Biochemist: A phenylalanine sits on the edge strand where a 65-residue minibinder meets its target, Radial spoke head 1 from Thoracicalcarea.

The target sequence is MIEQRPGEKTGEAEFHFPNGDSYSGGYKIWPEEKIKSYGIMRHGEGTYTTQDGGRYSGDWMEDCLEGQVTIQYPDGSSFEGTLQDGHYSGPGRYRFPDGSYFEGSFVGSQVTGQGIWVDAEGQQWRGEFAPDKALSLRFKHNL

The binder starts as MSVWLEYNYKGAYVRVKQKDDDSKYVEIYIEKDGDYYYVRVYGSFEDEEELELLVSAIVSLFINQ

Predicted complex (target, then binder):
């Protein structure tokens, strides 16, 4: 839970930027006594949509997408899982444009540890993965 | 739909509109250095001072970069 600021209020809004991006979701606003003004940031559930077709959905904390997220990339790939400090972290599923996907663990946005690779034809490959390569794979016939 | 506020703020031109009988949201149009921003804020706003503070915070977001 992010520390709550005195006088904090929340709301819902749509922001449309000159570059064609947009944000639809929660915000919070609070008095900034030092500058006699208000602070504002994205907060709560929301979706950021880029002009080229990207969508970044989940919980926004301190103006950052953090925790459980769903991301659709312009190229047709997607990610569903957890973000930490802007990186895939922990359990997740990354899907490629051809429908193949990896499901398992991520560290620093790289696959690691035990996981399942499912190719575009639906065949499953279970094994251990490391950054930039699979360490060992075994075709799974006994599904 | 009626215009509620229209003013200049730190080099940005700002217009705020609210529909006559629809208090579900307020529309904010901002122009700064040739760029156009549009913001829709959901909710009911009866206190003009409160609305001006909210709008100023939103505009400052785009000005302070």
């Amino acid at each position: 839970m992010i520390e709550q600021r005195p006088g904090e209020k929340t709301g819902e809004a749509e922001f449309h930027f000159p570059n064609g991006d947009s944000y639809s979701g929660g915000y919070k606003i609070w008095p900034e006594e030092k500058i006699k003004s208000y602070g504002i940031m994205r907060h709560g559930e929301g979706t950021y949509t880029t002009q080229d077709g990207g969508r970044y959905s989940g919980d926004w904390m301190e103006d950052c997408l953090e925790g459980q997220v769903t991301i659709q990339y312009p190229d047709g790939s997607s990610f569903e899982g957890t973000l930490q400090d802007g990186h895939y972290s922990g359990p997740g599923r990354y899907r490629f444009p051809d429908g193949s996907y990896f499901e398992g663990s991520f560290v620093g946005s790289q696959v690691t540890g035990q996981g399942i690779w499912v190719d575009a034809e639906g065949q499953q490959w279970r094994g251990e993965f490391a950054p930039d390569k699979a360490l060992s794979l075994r075709f799974k016939h006994n599904l | 739909m009626s215009v509620w506020l229209e003013y200049n703020y730190k080099g940005a031109y700002v217009r705020v509109k609210q529909k006559d009988d629809d208090s579900k949201y307020v529309e904010i149009y901002i122009e700064k250095d040739g760029d156009y921003y549009y913001v829709r804020v959901y909710g009911s706003f009866e206190d003009e001072e409160e609305l001006e503070l909210l709008v100023s915070a939103i505009v400052s977001l785009f000005i302070n970069q």

How do they fit together?

Structural biologist: Every structure and outcome here is a computed prediction, plausible but untested by experiment. The binder's fourth strand pairs with the target strand carrying that phenylalanine, Phe15, while its helix covers target Tyr27, Ile29, Tyr38 and Ile40. All swaps are in the binder, and each variant is compared with the best design so far, the reference.

Biochemist: Ser60, in the helix, has no steady target contact. Does Ser60Thr favour complex formation?

Structural biologist: Formation is predicted to be unaffected. Threonine only grazes target Ser37, probably adding little.

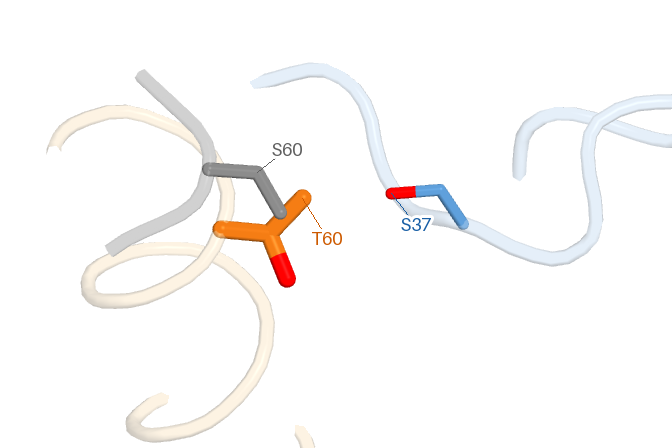
Ser60Thr beside target Ser37, with the old side chain gray, the new one orange and the target blue. Only one of the repeated predictions is pictured each time, with dashes for its possible hydrogen bonds; only those that persist from model to model count as bonds in the text.

Biochemist: Helix residue Ile58 rests against target Ile40. Is Ile58Thr an upgrade?

Structural biologist: No, a large predicted downgrade, with no reliable placement on the target. A smaller, polar side chain probably spoils the hydrophobic packing.

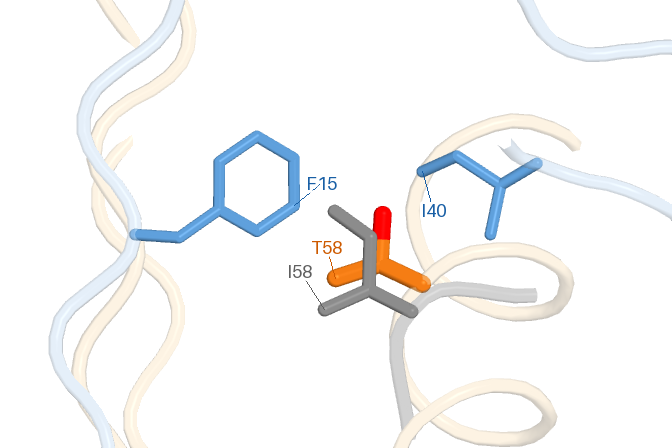
Ile58Thr with target Phe15 and Ile40.

Biochemist: Next come Tyr36Lys, Arg40Asn and Leu54Val. On the strand, Tyr36 skims target His16 to Pro18, and Arg40 pairs with and lies against target Glu14. Helix residue Leu54 contacts target Tyr27 and Ile29. If built, would this variant beat the reference?

Structural biologist: It is expected to fall short. Asn40 hydrogen-bonds to target Glu14 but loses the packing, and Val54 keeps only target Ile29. Either loss could matter.

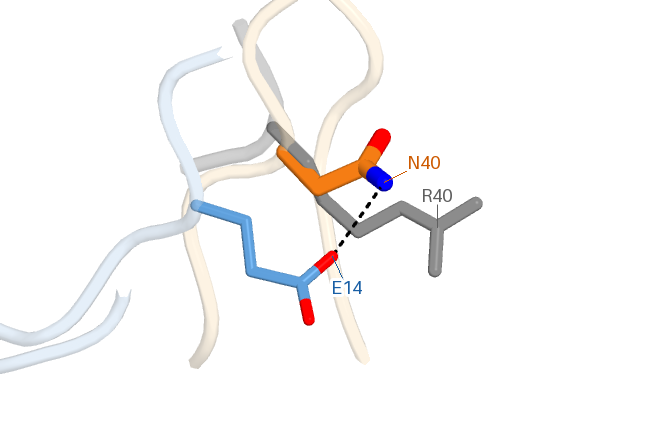
Arg40Asn with target Glu14.

Biochemist: Strand residues Val39 and Val41 touch target Phe15 and Tyr27, respectively. Suppose someone combined Val39Asp, Val41Arg and Leu54Ile. An upgrade?

Structural biologist: No, a severe predicted downgrade, leaving no trustworthy pose. Burying two charges among aromatic rings is the likely cause, though no swap is isolated.

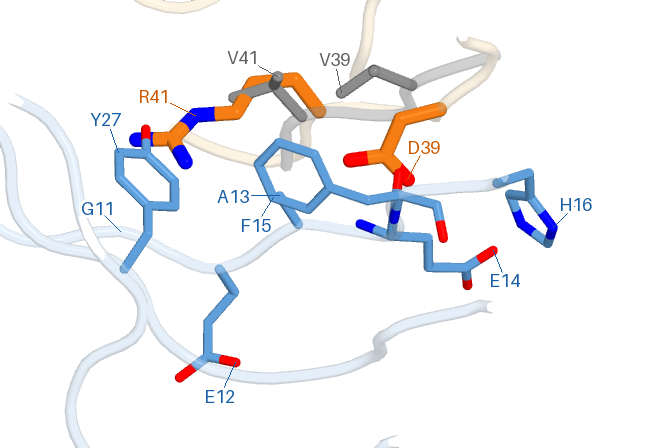
Val39Asp and Val41Arg laid onto the earlier pose, with target Gly11 to His16 and Tyr27.

Biochemist: Helix residue Glu50 forms a salt bridge with target Lys9. How is binding affected by Glu50Leu with Tyr36Phe and Leu54Val?

Structural biologist: Negatively, in the model. The bridge goes, Phe36 stays peripheral and Val54 only brushes target Tyr27. Both variants with Val54 fall short, so valine may lack reach, but neither changes it alone.

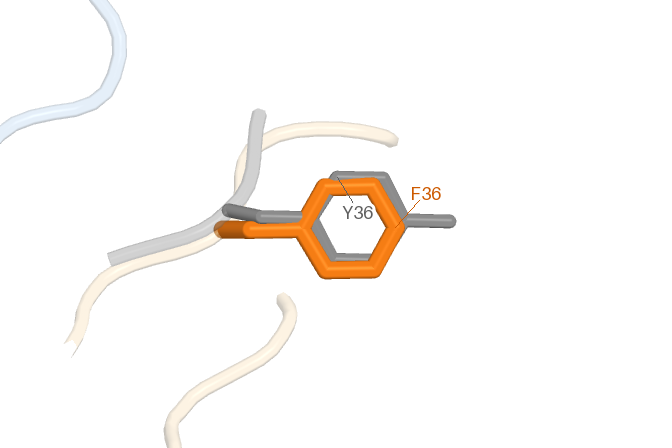
Tyr36Phe, with no target residue close enough to draw.

Biochemist: Which way does Glu50Tyr, at that same salt bridge, push binding?

Structural biologist: Nowhere; predicted binding stays put. The ring leans on target Lys9, perhaps replacing what the bridge offers.

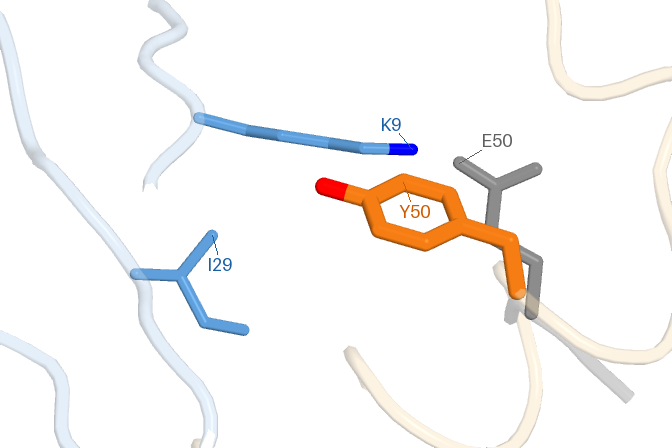
Glu50Tyr with target Lys9 and Ile29.

Biochemist: Strand residue Tyr37 sits against target Pro18. Does Tyr37His favour the complex?

Structural biologist: It is predicted to disfavour it. Histidine still meets that proline, so the contacts don't explain the loss; its greater polarity might.

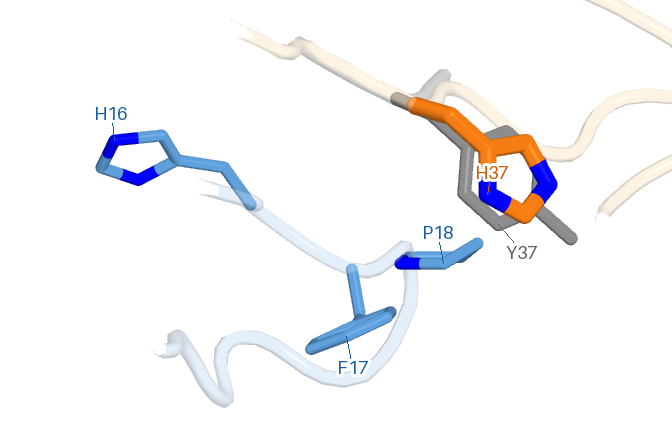
Tyr37His with target His16, Phe17 and Pro18.

Biochemist: Helix residue Leu53 contacts target Tyr38. Is Leu53Ile an upgrade?

Structural biologist: Yes, a predicted upgrade, and it joins the reference. Isoleucine touches the same tyrosine, so a better fit from its branching is only a guess.

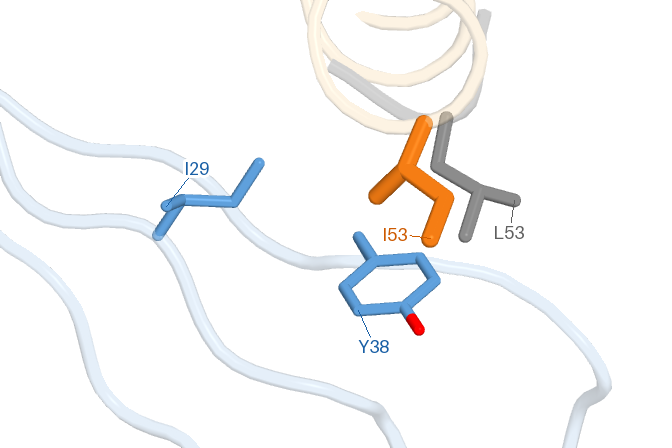
Leu53Ile with target Ile29 and Tyr38.

Biochemist: Back to binder Tyr37, on target Pro18. Would a Tyr37Met variant beat the new reference?

Structural biologist: Most likely, by the prediction, and it is carried forward. Methionine reaches target Phe15 and Phe17, while binder Phe62 shifts from target Phe17 to Pro18. A flexible, nonpolar chain seems to suit those rings.

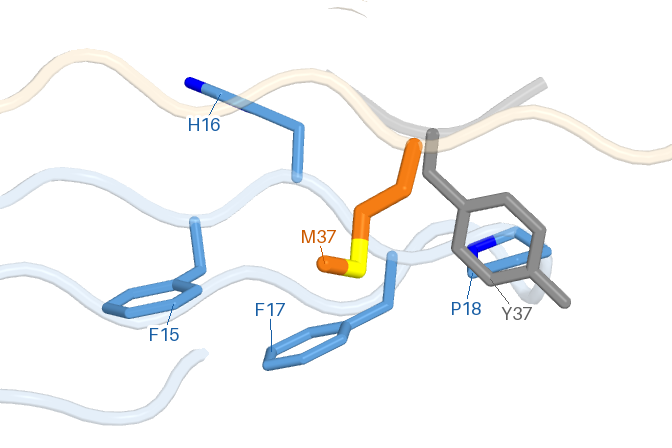
Tyr37Met with target Phe15 to Pro18.

Biochemist: Loop residue Asp21 makes no lasting target contact. Suppose it became proline: would Asp21Pro help?

Structural biologist: More of a wash, as modelled. Proline doesn't engage the target either.

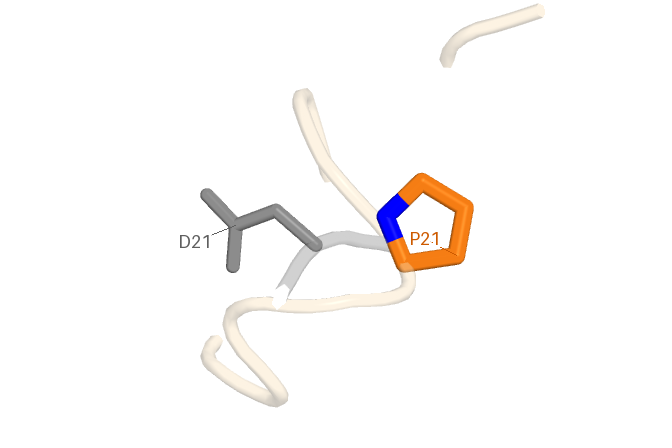
Asp21Pro, with no target residue in drawing range.

Biochemist: Helix residue Ala57 touches target Tyr38 and Ile40; Asp20 in a loop and Leu51 in the helix lack steady target partners. How do Asp20Ser, Leu51Val and Ala57Gly affect binding?

Structural biologist: Positively, in the prediction, and all three enter the reference. Ser20 and Val51 remain uninvolved, and Gly57 only skims target Ile29, Tyr38 and Ile40. Losing the methyl might let the helix settle closer, but no single swap can take the credit.

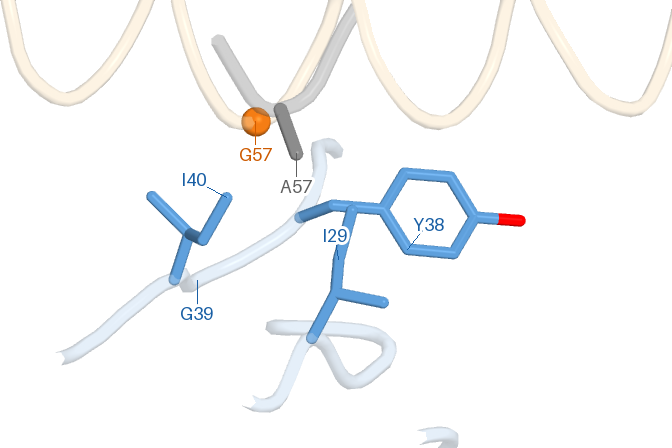
Ala57Gly with target Ile29, Tyr38, Gly39 and Ile40.

Biochemist: Binder Ser60 now hydrogen-bonds to target Ser37, and loop residue Lys10 grazes target Ile35 and Ser37. Where do Lys10Arg, Ser60Thr and the noncontacting loop swap Ser23Ala push binding?

Structural biologist: Computed binding holds level. Threonine keeps the hydrogen bond and arginine stays marginal, so the chemistry changes little. A new bond from binder Ser56 to the backbone of target Tyr38 brings no evident gain.

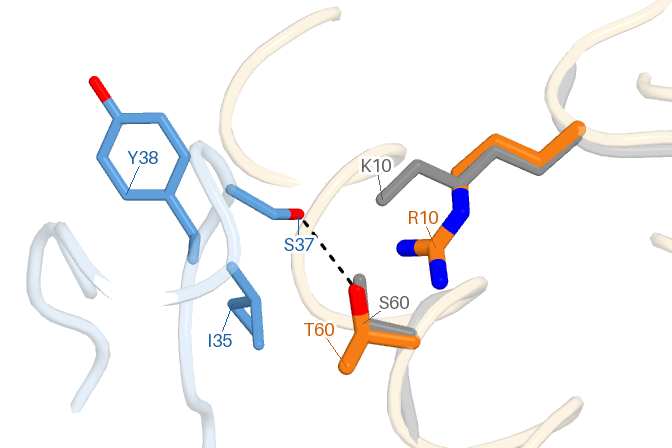
Ser60Thr and Lys10Arg with target Ile35, Ser37 and Tyr38.

Biochemist: Strand residue Tyr42 pairs with target Glu12, covers target Glu12 to Glu14 and hydrogen-bonds to the last. Is the complex favoured by Tyr42Arg with Ser60Phe and, at the noncontacting tail, Asn64Met?

Structural biologist: Neither favoured nor disfavoured, the model suggests. Arg42 keeps the backbone pairing but covers less, and other strand contacts drop away. Phe60 trades its hydrogen bond for contact with target Ile35, possibly compensating.

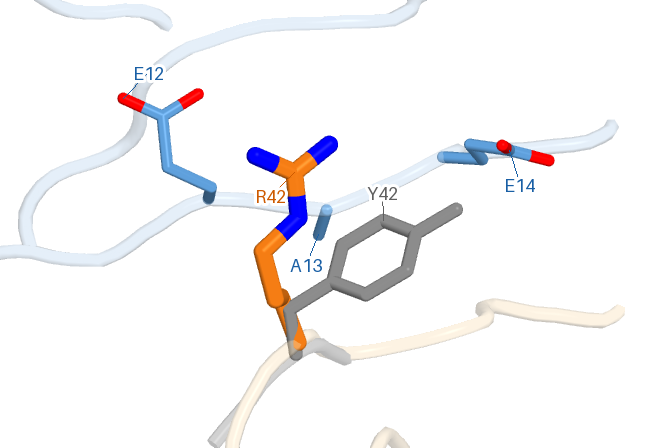
Tyr42Arg with target Glu12, Ala13 and Glu14.

Biochemist: Loop residue Phe45 has no regular target partner. Is Phe45Tyr an upgrade?

Structural biologist: No, a predicted sideways move. Tyrosine just reaches target Tyr27. Binder Arg40 gains a salt bridge to target Glu14, perhaps offset by lost packing along the strand.

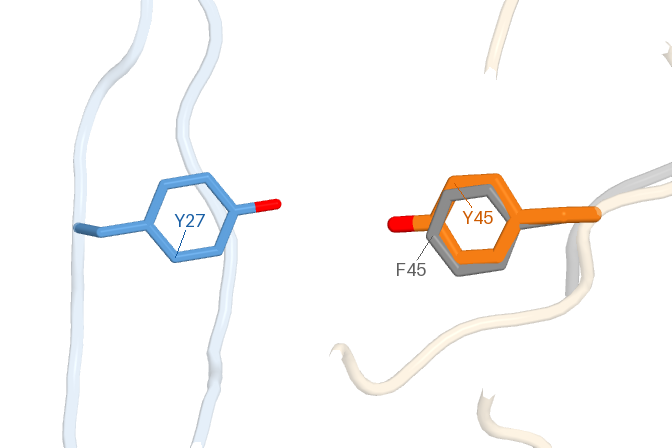
Phe45Tyr with target Tyr27.

Biochemist: Binder Tyr42 has that hydrogen bond to target Glu14. If built, would Tyr42Phe beat the reference?

Structural biologist: Probably not; they're predicted to be even. The bond goes while packing and backbone pairing stay, suggesting the hydroxyl is dispensable.

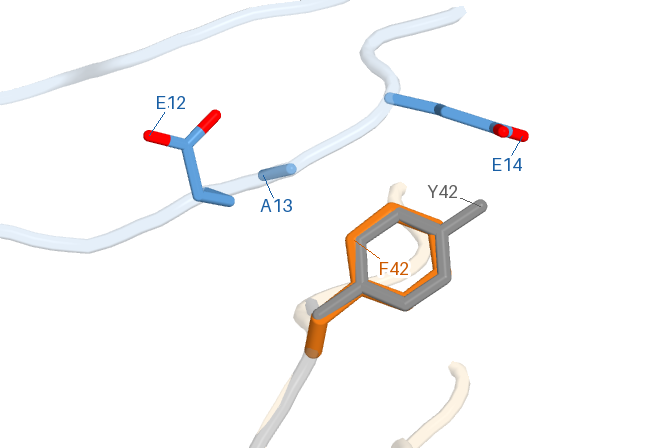
Tyr42Phe with target Glu12, Ala13 and Glu14.

Biochemist: Binder Tyr36 is still peripheral, Arg40 lies on target Glu14, and Leu54 on target Tyr27. Suppose someone made Tyr36Arg, Arg40Lys and Leu54Gln. An upgrade?

Structural biologist: No, a predicted wash. Lys40 keeps the backbone pairing and positive charge. Gln54 still lies against target Tyr27 and hydrogen-bonds to it and to the backbone of target Thr10, which may balance packing lost elsewhere.

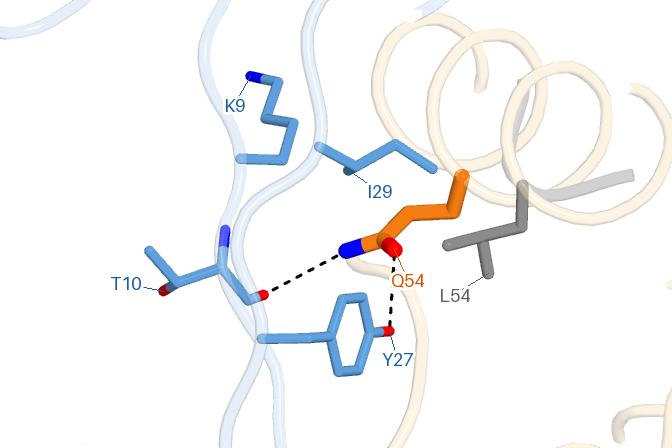
Leu54Gln with target Lys9, Thr10, Tyr27 and Ile29.

Biochemist: Tyr9, on the binder's first strand, brushes target Ser37, Val39 meets target Phe15, and Gly57 makes only glancing contacts. How do Tyr9Arg, Val39Met and Gly57Ala affect binding?

Structural biologist: Very negatively, in the model. Arg9 has no steady contact, Met39 presses on target Ala13, Phe15, Tyr27 and Ile40, and Ala57 on target Ile29, Tyr38 and Ile40. More contact may mean crowding here, though the swaps can't be separated.

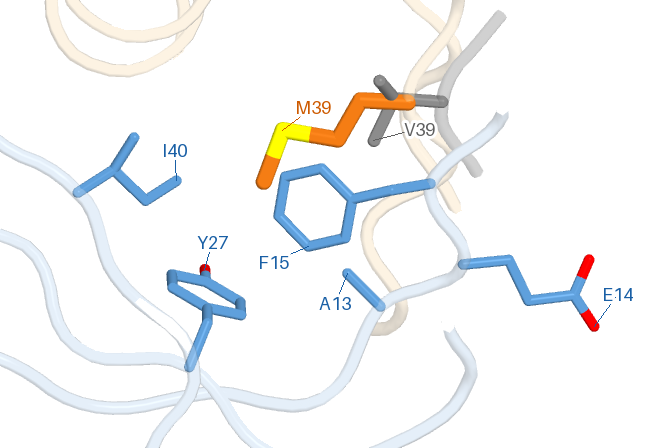
Val39Met with target Ala13, Glu14, Phe15, Tyr27 and Ile40.

Biochemist: Which way does Arg40Ala, trimming the side chain on target Glu14, push binding?

Structural biologist: Downward, by prediction. Only the backbone pairing remains. Since the lysine variant holds level and the asparagine variant doesn't, a long, positive side chain probably helps beside that glutamate.

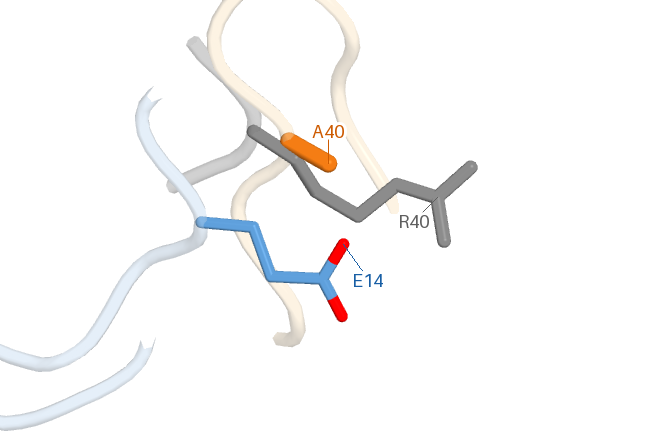
Arg40Ala with target Glu14.

Biochemist: Binder Val39 rests on target Phe15. Does Val39Phe alone favour the complex?

Structural biologist: It is predicted to disfavour it strongly. The new ring still touches target Phe15, but binder Met37 no longer does. As with methionine at 39, the space seems too tight.

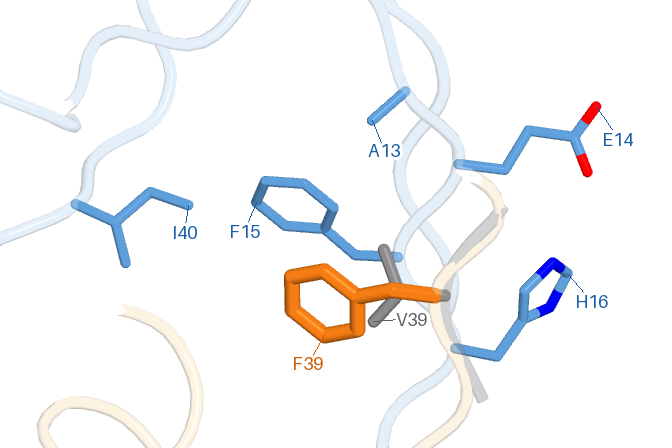
Val39Phe with target Ala13 to His16 and Ile40.

Biochemist: Which design comes out best?

Structural biologist: The one carrying Asp20Ser, Tyr37Met, Leu51Val, Leu53Ile and Ala57Gly. It is predicted to bind far better than the start, with a confidently modelled interface.

Its sequence is MSVWLEYNYKGAYVRVKQKSDDSKYVEIYIEKDGDYMYVRVYGSFEDEEEVEILVSGIVSLFINQ

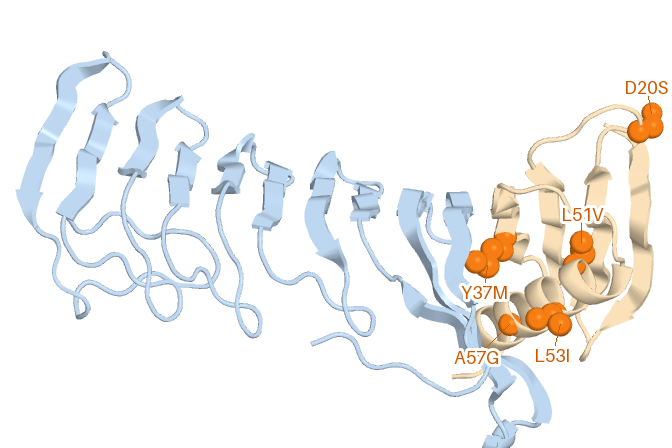
The final complex, with the target pale blue, the binder pale orange and changed side chains as orange spheres.

Biochemist: So what does this target want?

Structural biologist: The predictions favour a binder strand whose residues 38, 40 and 42 pair with the backbone of target His16, Glu14 and Glu12. Along it they prefer flexible, nonpolar methionine at 37, compact valine at 39 and a positive side chain at 40. Binder Val41 covers target Ala13 and Tyr27, and either tyrosine or phenylalanine serves at 42.

On the binder's helix they favour isoleucine at 53, against target Tyr38, and at 58. Less certainly, they prefer enough length at 54 to reach target Tyr27, and glycine at 57. Binder Leu61 and Phe62 cover target Ile40 and Pro18, while binder Ser56 and Ser60 hydrogen-bond to target Ser37, though 60 tolerates change.

They argue against bulk at 39, histidine at 37, alanine at 40, threonine at 58 and charges placed together at 39 and 41.